Mutations in a nanobody designed against a Chryseobacterium PepSY-like protein

The target is the putative beta-lactamase-inhibitor-like PepSY-like domain-containing protein from Chryseobacterium.

Target sequence: MKYSITPINLNDMVNWNLISSRAIRKNIVGYITRHYPCVVVDSIEKTKTAYKINLLNDLKLIFTTNGSFVKSSF

Starting nanobody, numbered sequentially along the chain: QVQLQESGGGLVQPGGSLRLSCAASGTDSDLFAVGWYRQAPGKERELVASIVGDDTINYAESVEGRFTISRDNVKNTLYLQMNSLKPEDTAMYYCRDGLDNSWGQGTQVTVSS

All structures and changes in binding described here are computed predictions, not laboratory measurements.

The first mutant adds L31K and D100A to the starting nanobody, the initial template, and the predicted effect is strongly negative. In the template, L31 only grazes target R22, whereas D100 forms salt bridges with target R22 and R25 and a backbone hydrogen bond to target N17. The mutant cannot be placed reliably. Removing an acid and adding a base near these arginines is plausibly unfavorable, although the two effects cannot be separated.

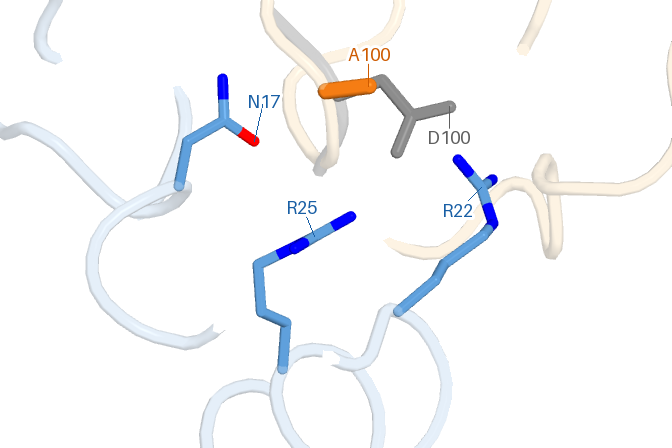
D100A overlaid on the template pose near target N17, R22 and R25, with the old side chain gray, the new one orange and target residues blue. Here and below, any dashes link polar atoms that lie close in one sampled model; the text follows the consensus of the predictions, so the two can differ.

R96K leaves the prediction essentially unchanged. Like arginine, the lysine lies against target L10 and hydrogen bonds to its backbone, and it also forms a salt bridge with target D12. Either basic side chain seems to serve, and the template keeps R96.

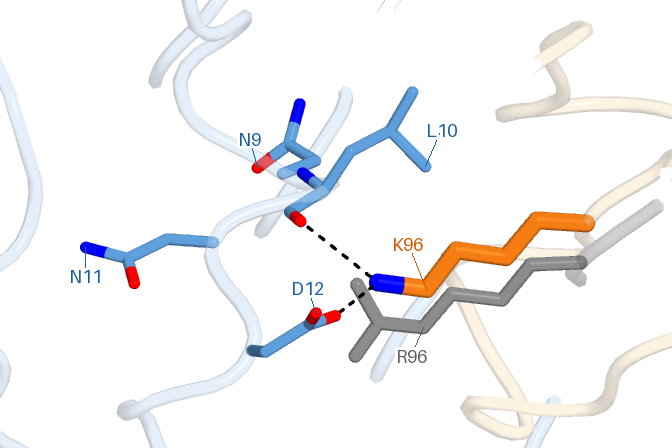
R96K beside target N9, L10, N11 and D12.

A mutant combining D28S, Y59W and L99I comes out behind in the prediction. S28 retains the backbone hydrogen bond to target R22 but not the packing, and W59 gains contact with target K2. I99 still meets target R22 and V29 but loses leucine's packing against R25 and K26, while binder R96 loses its hydrogen bond to target L10. Looser contact with the target helix may outweigh the gain at position 59.

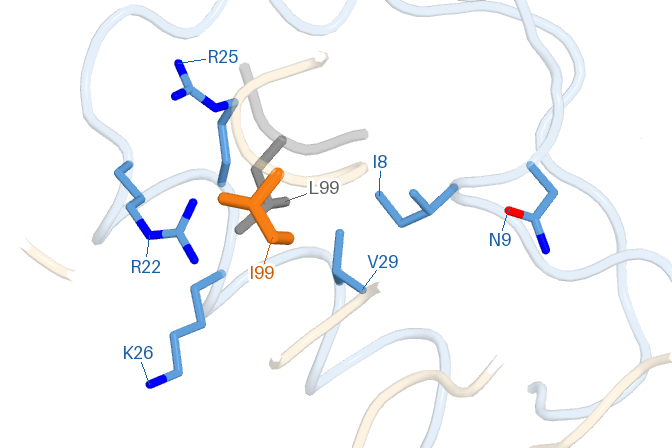
L99I with target R22, R25, K26 and V29.

Together, D30N, S50D and D97S are predicted to destabilize the complex severely. No dependable binding mode emerges. The mutations remove the acids that pair with target R22 (D30 and D97) and K26 (D30), and place a charge near the hydrophobic target L10. Any of these could contribute.

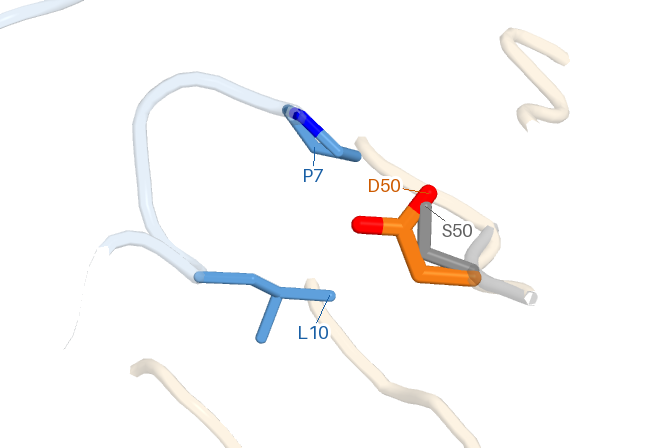
S50D superimposed on the template pose near target P7 and L10.

D28H is neutral in the prediction and is not retained. Histidine preserves both the packing and the backbone hydrogen bond with target R22, although binder R96 loses its hydrogen bond to target L10. A main-chain interaction may depend little on the side chain's charge.

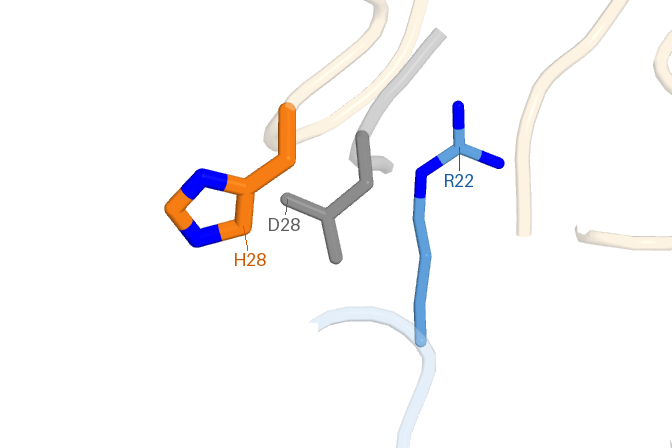
D28H next to target R22.

With Y59L, R96Y and D100E, the mutant is predicted to be about level with the template, which stays. L59 brushes target Y3, and Y96 rests on target L10 without the former hydrogen bond. E100 keeps the salt bridges to target R22 and R25, while binder N101 takes over hydrogen bonding to target N17. Conserving the charge probably makes the longer side chain acceptable at position 100.

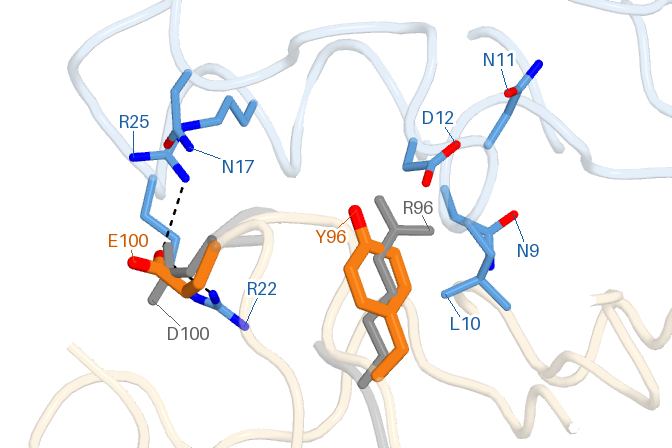
D100E and R96Y with target L10, D12, N17, R22 and R25.

The predicted effect of D30W is positive. Aspartate forms salt bridges with target R22 and K26; tryptophan instead lies across target R22, A23 and K26 and makes a backbone hydrogen bond to R22. Arginine and lysine have long aliphatic stems, and covering these and the neighboring alanine with an indole appears to be worth more here than pairing their charges. Binder R96 loses its hydrogen bond to target L10, but the mutant becomes the template.

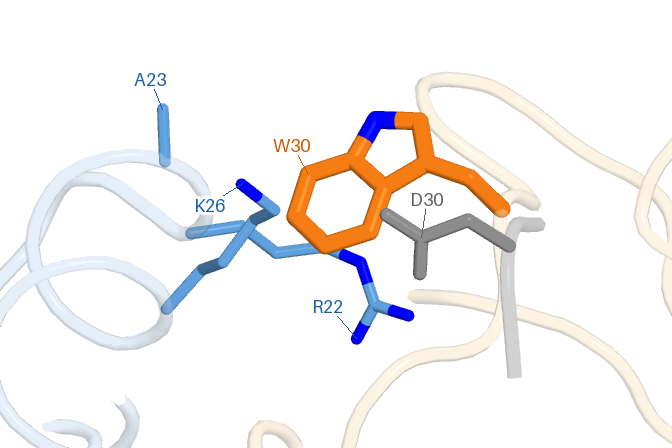
D30W with target R22, A23 and K26.

T56I with G98I is predicted to destabilize the complex. Position 56 contacts target T33 as before, and position 98 trades a marginal contact with target W16 for one with L10. Elsewhere, binder L99 gains target W16 but loses its packing against R22 and K26, and binder V52 leaves target T33. The added bulk may disturb neighboring residues while contributing little itself.

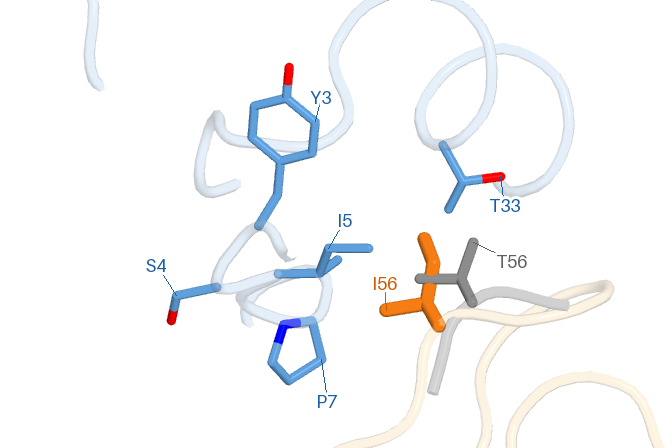
T56I with target Y3, S4, I5, P7 and T33.

The mutant carrying A33W and V52P comes out ahead in the prediction. A33 has no consistent partner, whereas W33 reaches target I8, W16 and V29 and hydrogen bonds to target N9. Position 52 moves from target T33 to T6, and binder T56 also releases T33. Filling a hydrophobic space with tryptophan is an attractive explanation, but the proline's share is unresolved. Both mutations enter the template.

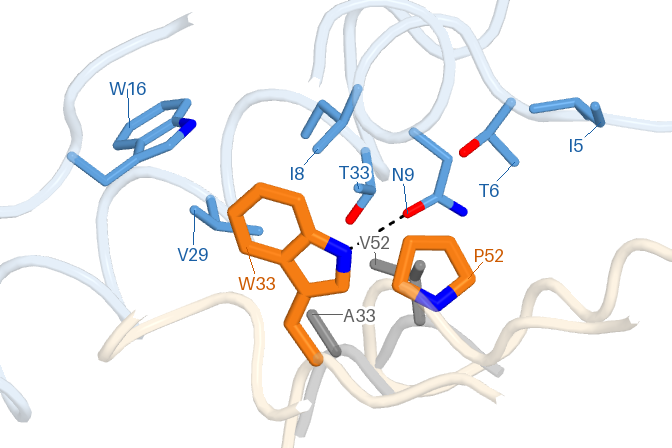
A33W and V52P among target T6, I8, N9, W16, V29 and T33.

For F32S with G98D, the predicted effect is large and negative, and the mutant's placement is uncertain. Serine removes the ring that covers target K26, V29 and G30, and aspartate introduces a charge where glycine just reaches target W16. Both changes would be expected to suit this largely nonpolar packing surface poorly.

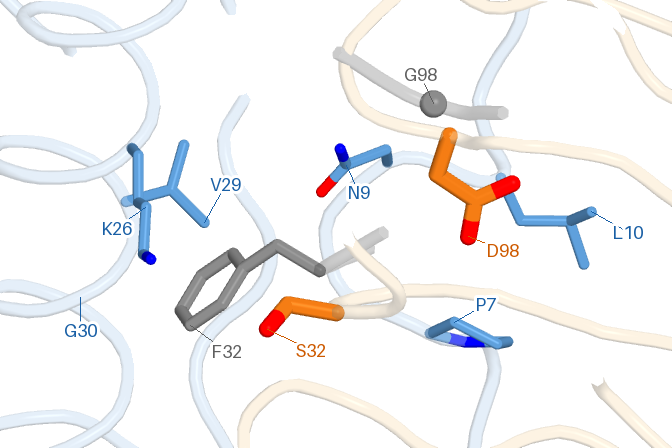
F32S and G98D with target L10, K26, V29 and G30.

The reversion W30D comes out behind in the prediction. Salt bridges to target R22 and K26 return and the backbone hydrogen bond persists, but the indole's packing is gone. Binder V2 also loses target R22, binder D100 loses its hydrogen bond to target N17, and binder N58 exchanges packing with target T6 for P7. This supports a preference for broad surface coverage at position 30 in a second background.

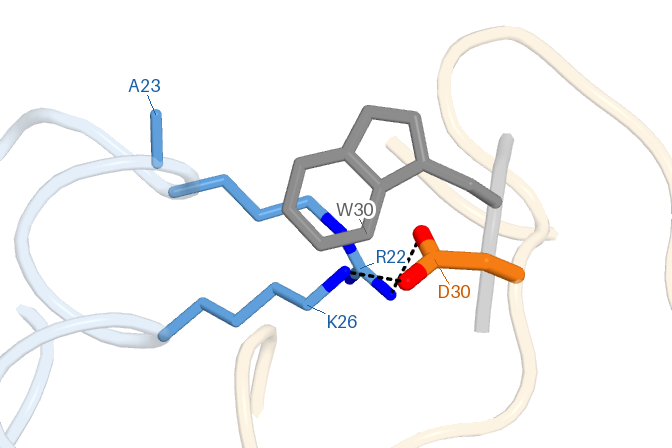
W30D beside target R22, A23 and K26.

Introducing F32W, R96K and L99Q is predicted to destabilize the complex greatly, leaving no well-defined arrangement. In the template, F32 and L99 both press against target K26 and V29, and R96 pairs with target D12. Since R96K alone is neutral in the starting background, the larger ring at 32 or the polar amide at 99 is the likelier cause.

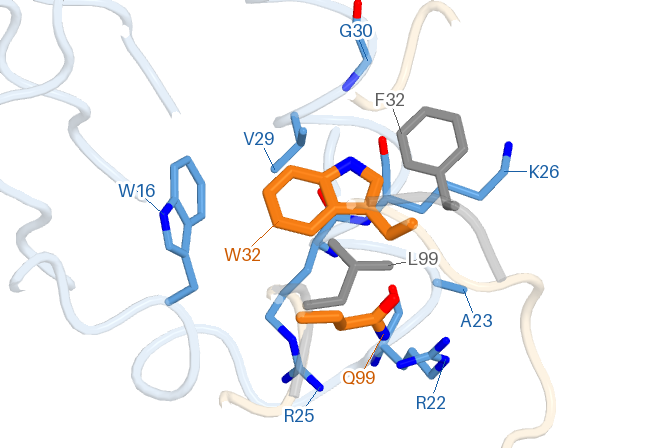
L99Q and F32W overlaid on the template pose near target R22, R25, K26, V29 and G30.

D28P with N58D falls far behind in the prediction. Template D28 makes a backbone hydrogen bond to target R22, and N58 runs along target S4, I5 and T6, hydrogen bonding to the T6 backbone. The mutant's contacts cannot be assigned with confidence. Proline may distort the CDR1 loop, and aspartate lacks the side-chain hydrogen bond donor of asparagine.

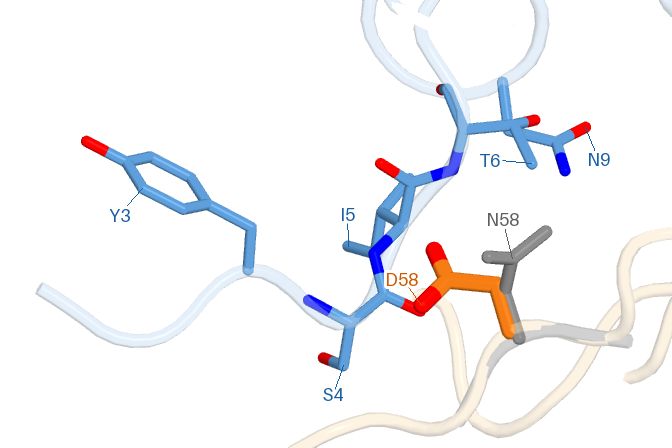
N58D superimposed on the template pose near target S4, I5 and T6.

Y59I has no appreciable predicted effect. Tyrosine skims target S4, whereas isoleucine settles against target Y3; the nanobody shifts, and its W33 gains contact with target L10. These added contacts bring no evident advantage, and the template is unchanged.

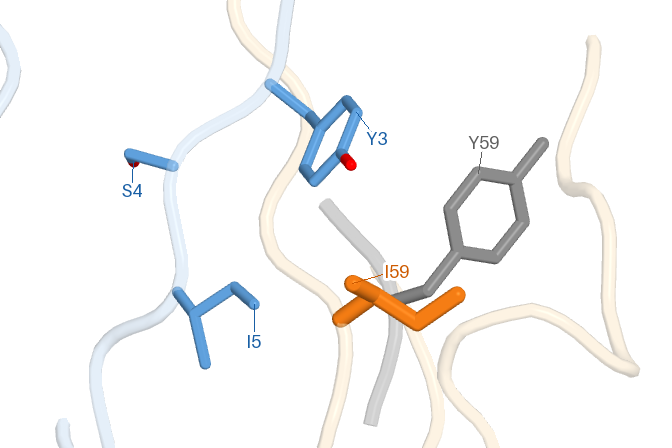
Y59I with target Y3, S4 and I5.

L99G alone has a strongly negative predicted effect. Leucine nestles among target R22, R25, K26 and V29, on successive helical turns, and makes a backbone hydrogen bond to R25. Without its side chain no reliable complex is modelled, suggesting that it anchors CDR3, although glycine may also loosen the loop.

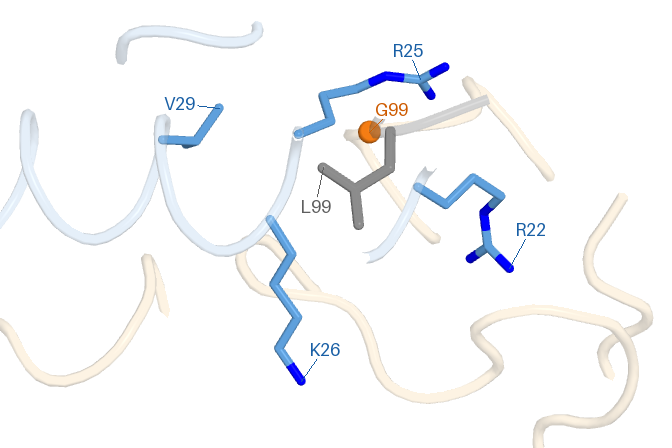
L99G with target R22, R25, K26 and V29.

L99I, as a single mutation, is predicted to destabilize the complex sharply, and the binding mode becomes uncertain. Isoleucine matches leucine in size and hydrophobicity but branches closer to the backbone. The site between target R22 and V29 therefore appears to select for shape as well as nonpolar character.

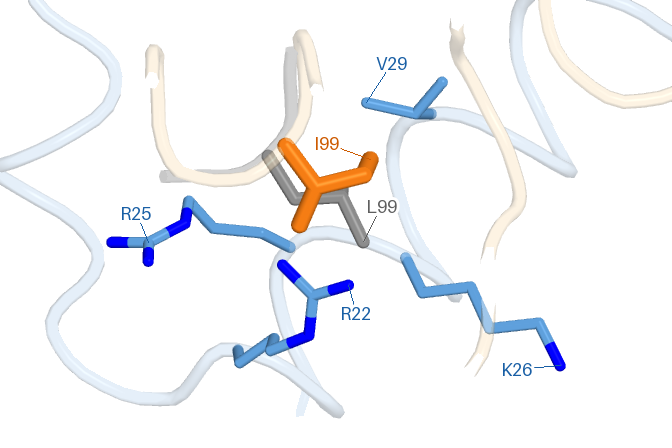
L99I beside target R22, R25, K26 and V29.

Combining S50L, Y59K and G98H gives a positive predicted effect. L50 gives up serine's hydrogen bond to target N9 for a glancing contact with I5, K59 has no lasting partner, and H98 rests against target L10. The nanobody repositions: its W33 exchanges target I8 for L10, its G53 makes a backbone hydrogen bond to target T33, its D55 forms a salt bridge with target K26, and its N58 loses packing with target T6. The benefit may come from this overall adjustment and cannot be assigned to one mutation. All three join the template.

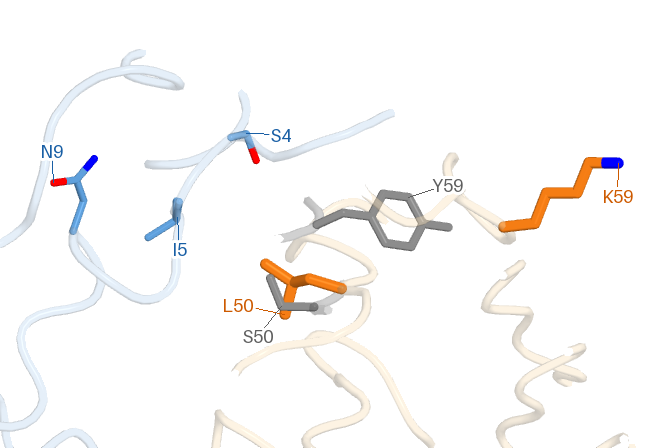
S50L and Y59K with target S4, I5 and N9.

The L99F and D100N mutant comes out far behind in the prediction and has no trustworthy orientation on the target. Phenylalanine may be too bulky for the leucine site, while asparagine, though shaped like aspartate, cannot form salt bridges with target R22 and R25.

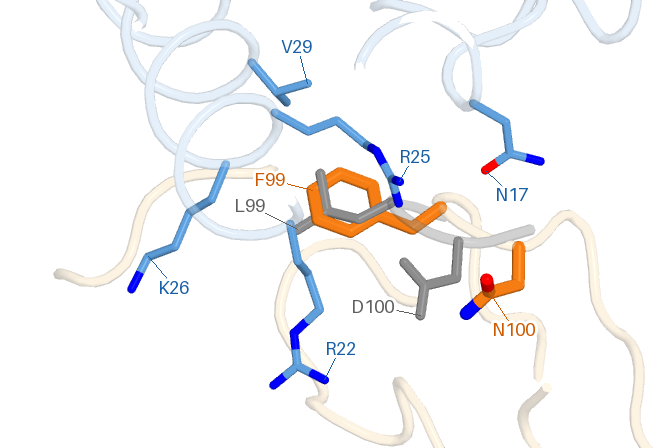
L99F and D100N with target N17, R22, R25, K26 and V29.

D100R is predicted to destabilize the complex markedly. Aspartate engages target N17, R22 and R25, but arginine finds no stable contact. The nanobody moves, and its V2 packing and its D28 and W30 backbone hydrogen bonds, all with target R22, are lost. Repulsion from the target arginines is the probable cause, consistent with the glutamate mutant holding level while the alanine and asparagine mutants fall behind.

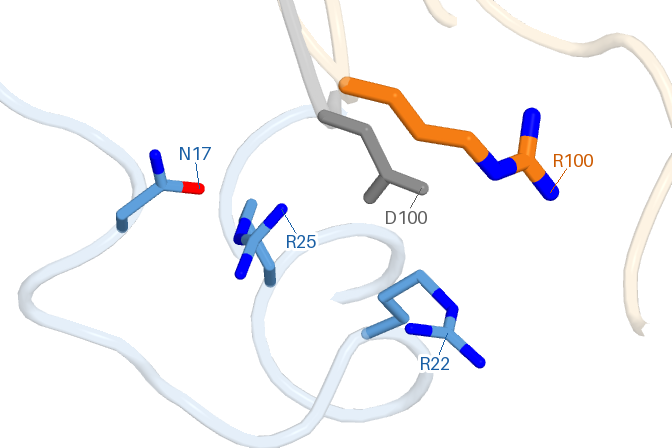
D100R with target N17, R22 and R25.

The best design overall carries D30W, A33W, S50L, V52P, Y59K and G98H. It comes out far ahead of the starting nanobody in the prediction, with a confidently modelled interface.

Final sequence: QVQLQESGGGLVQPGGSLRLSCAASGTDSWLFWVGWYRQAPGKERELVALIPGDDTINKAESVEGRFTISRDNVKNTLYLQMNSLKPEDTAMYYCRDHLDNSWGQGTQVTVSS

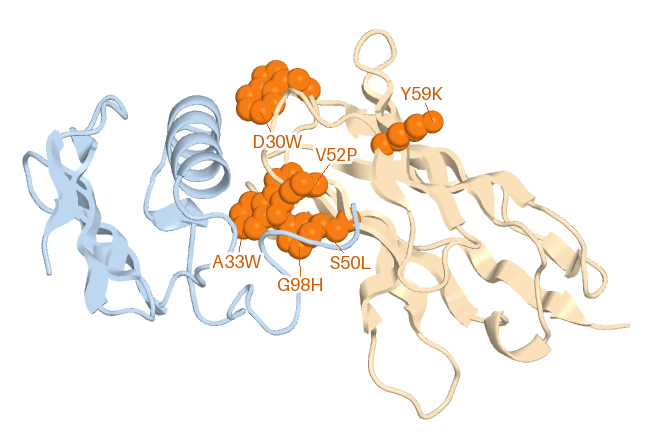
The final complex, with the target pale blue, the nanobody pale orange and side chains that differ from the start as orange spheres.

The predictions favor a binder that covers the target helix from R22 to T33 with nonpolar side chains while pairing its basic groups with acids. The clearest preferences are leucine at binder position 99, an acid at 100 facing target R22 and R25, and tryptophan over aspartate at 30. Binder F32 extends the helix coverage, W33 meets target L10, W16 and V29, and H98 adjoins target L10, although these three are varied only alongside other mutations. Binder D97, D55 and R96 add salt bridges to target R22, K26 and D12, respectively.

Binder positions 28, 59 and 96 tolerate some substitution. The predictions argue against removing or reshaping L99, even to isoleucine, and against reversing the charge at 100. With less certainty, because the evidence comes from combined mutations, they also disfavor neutralizing D97 or D100, replacing F32, introducing proline at 28, and placing aspartate at 50, 58 or 98.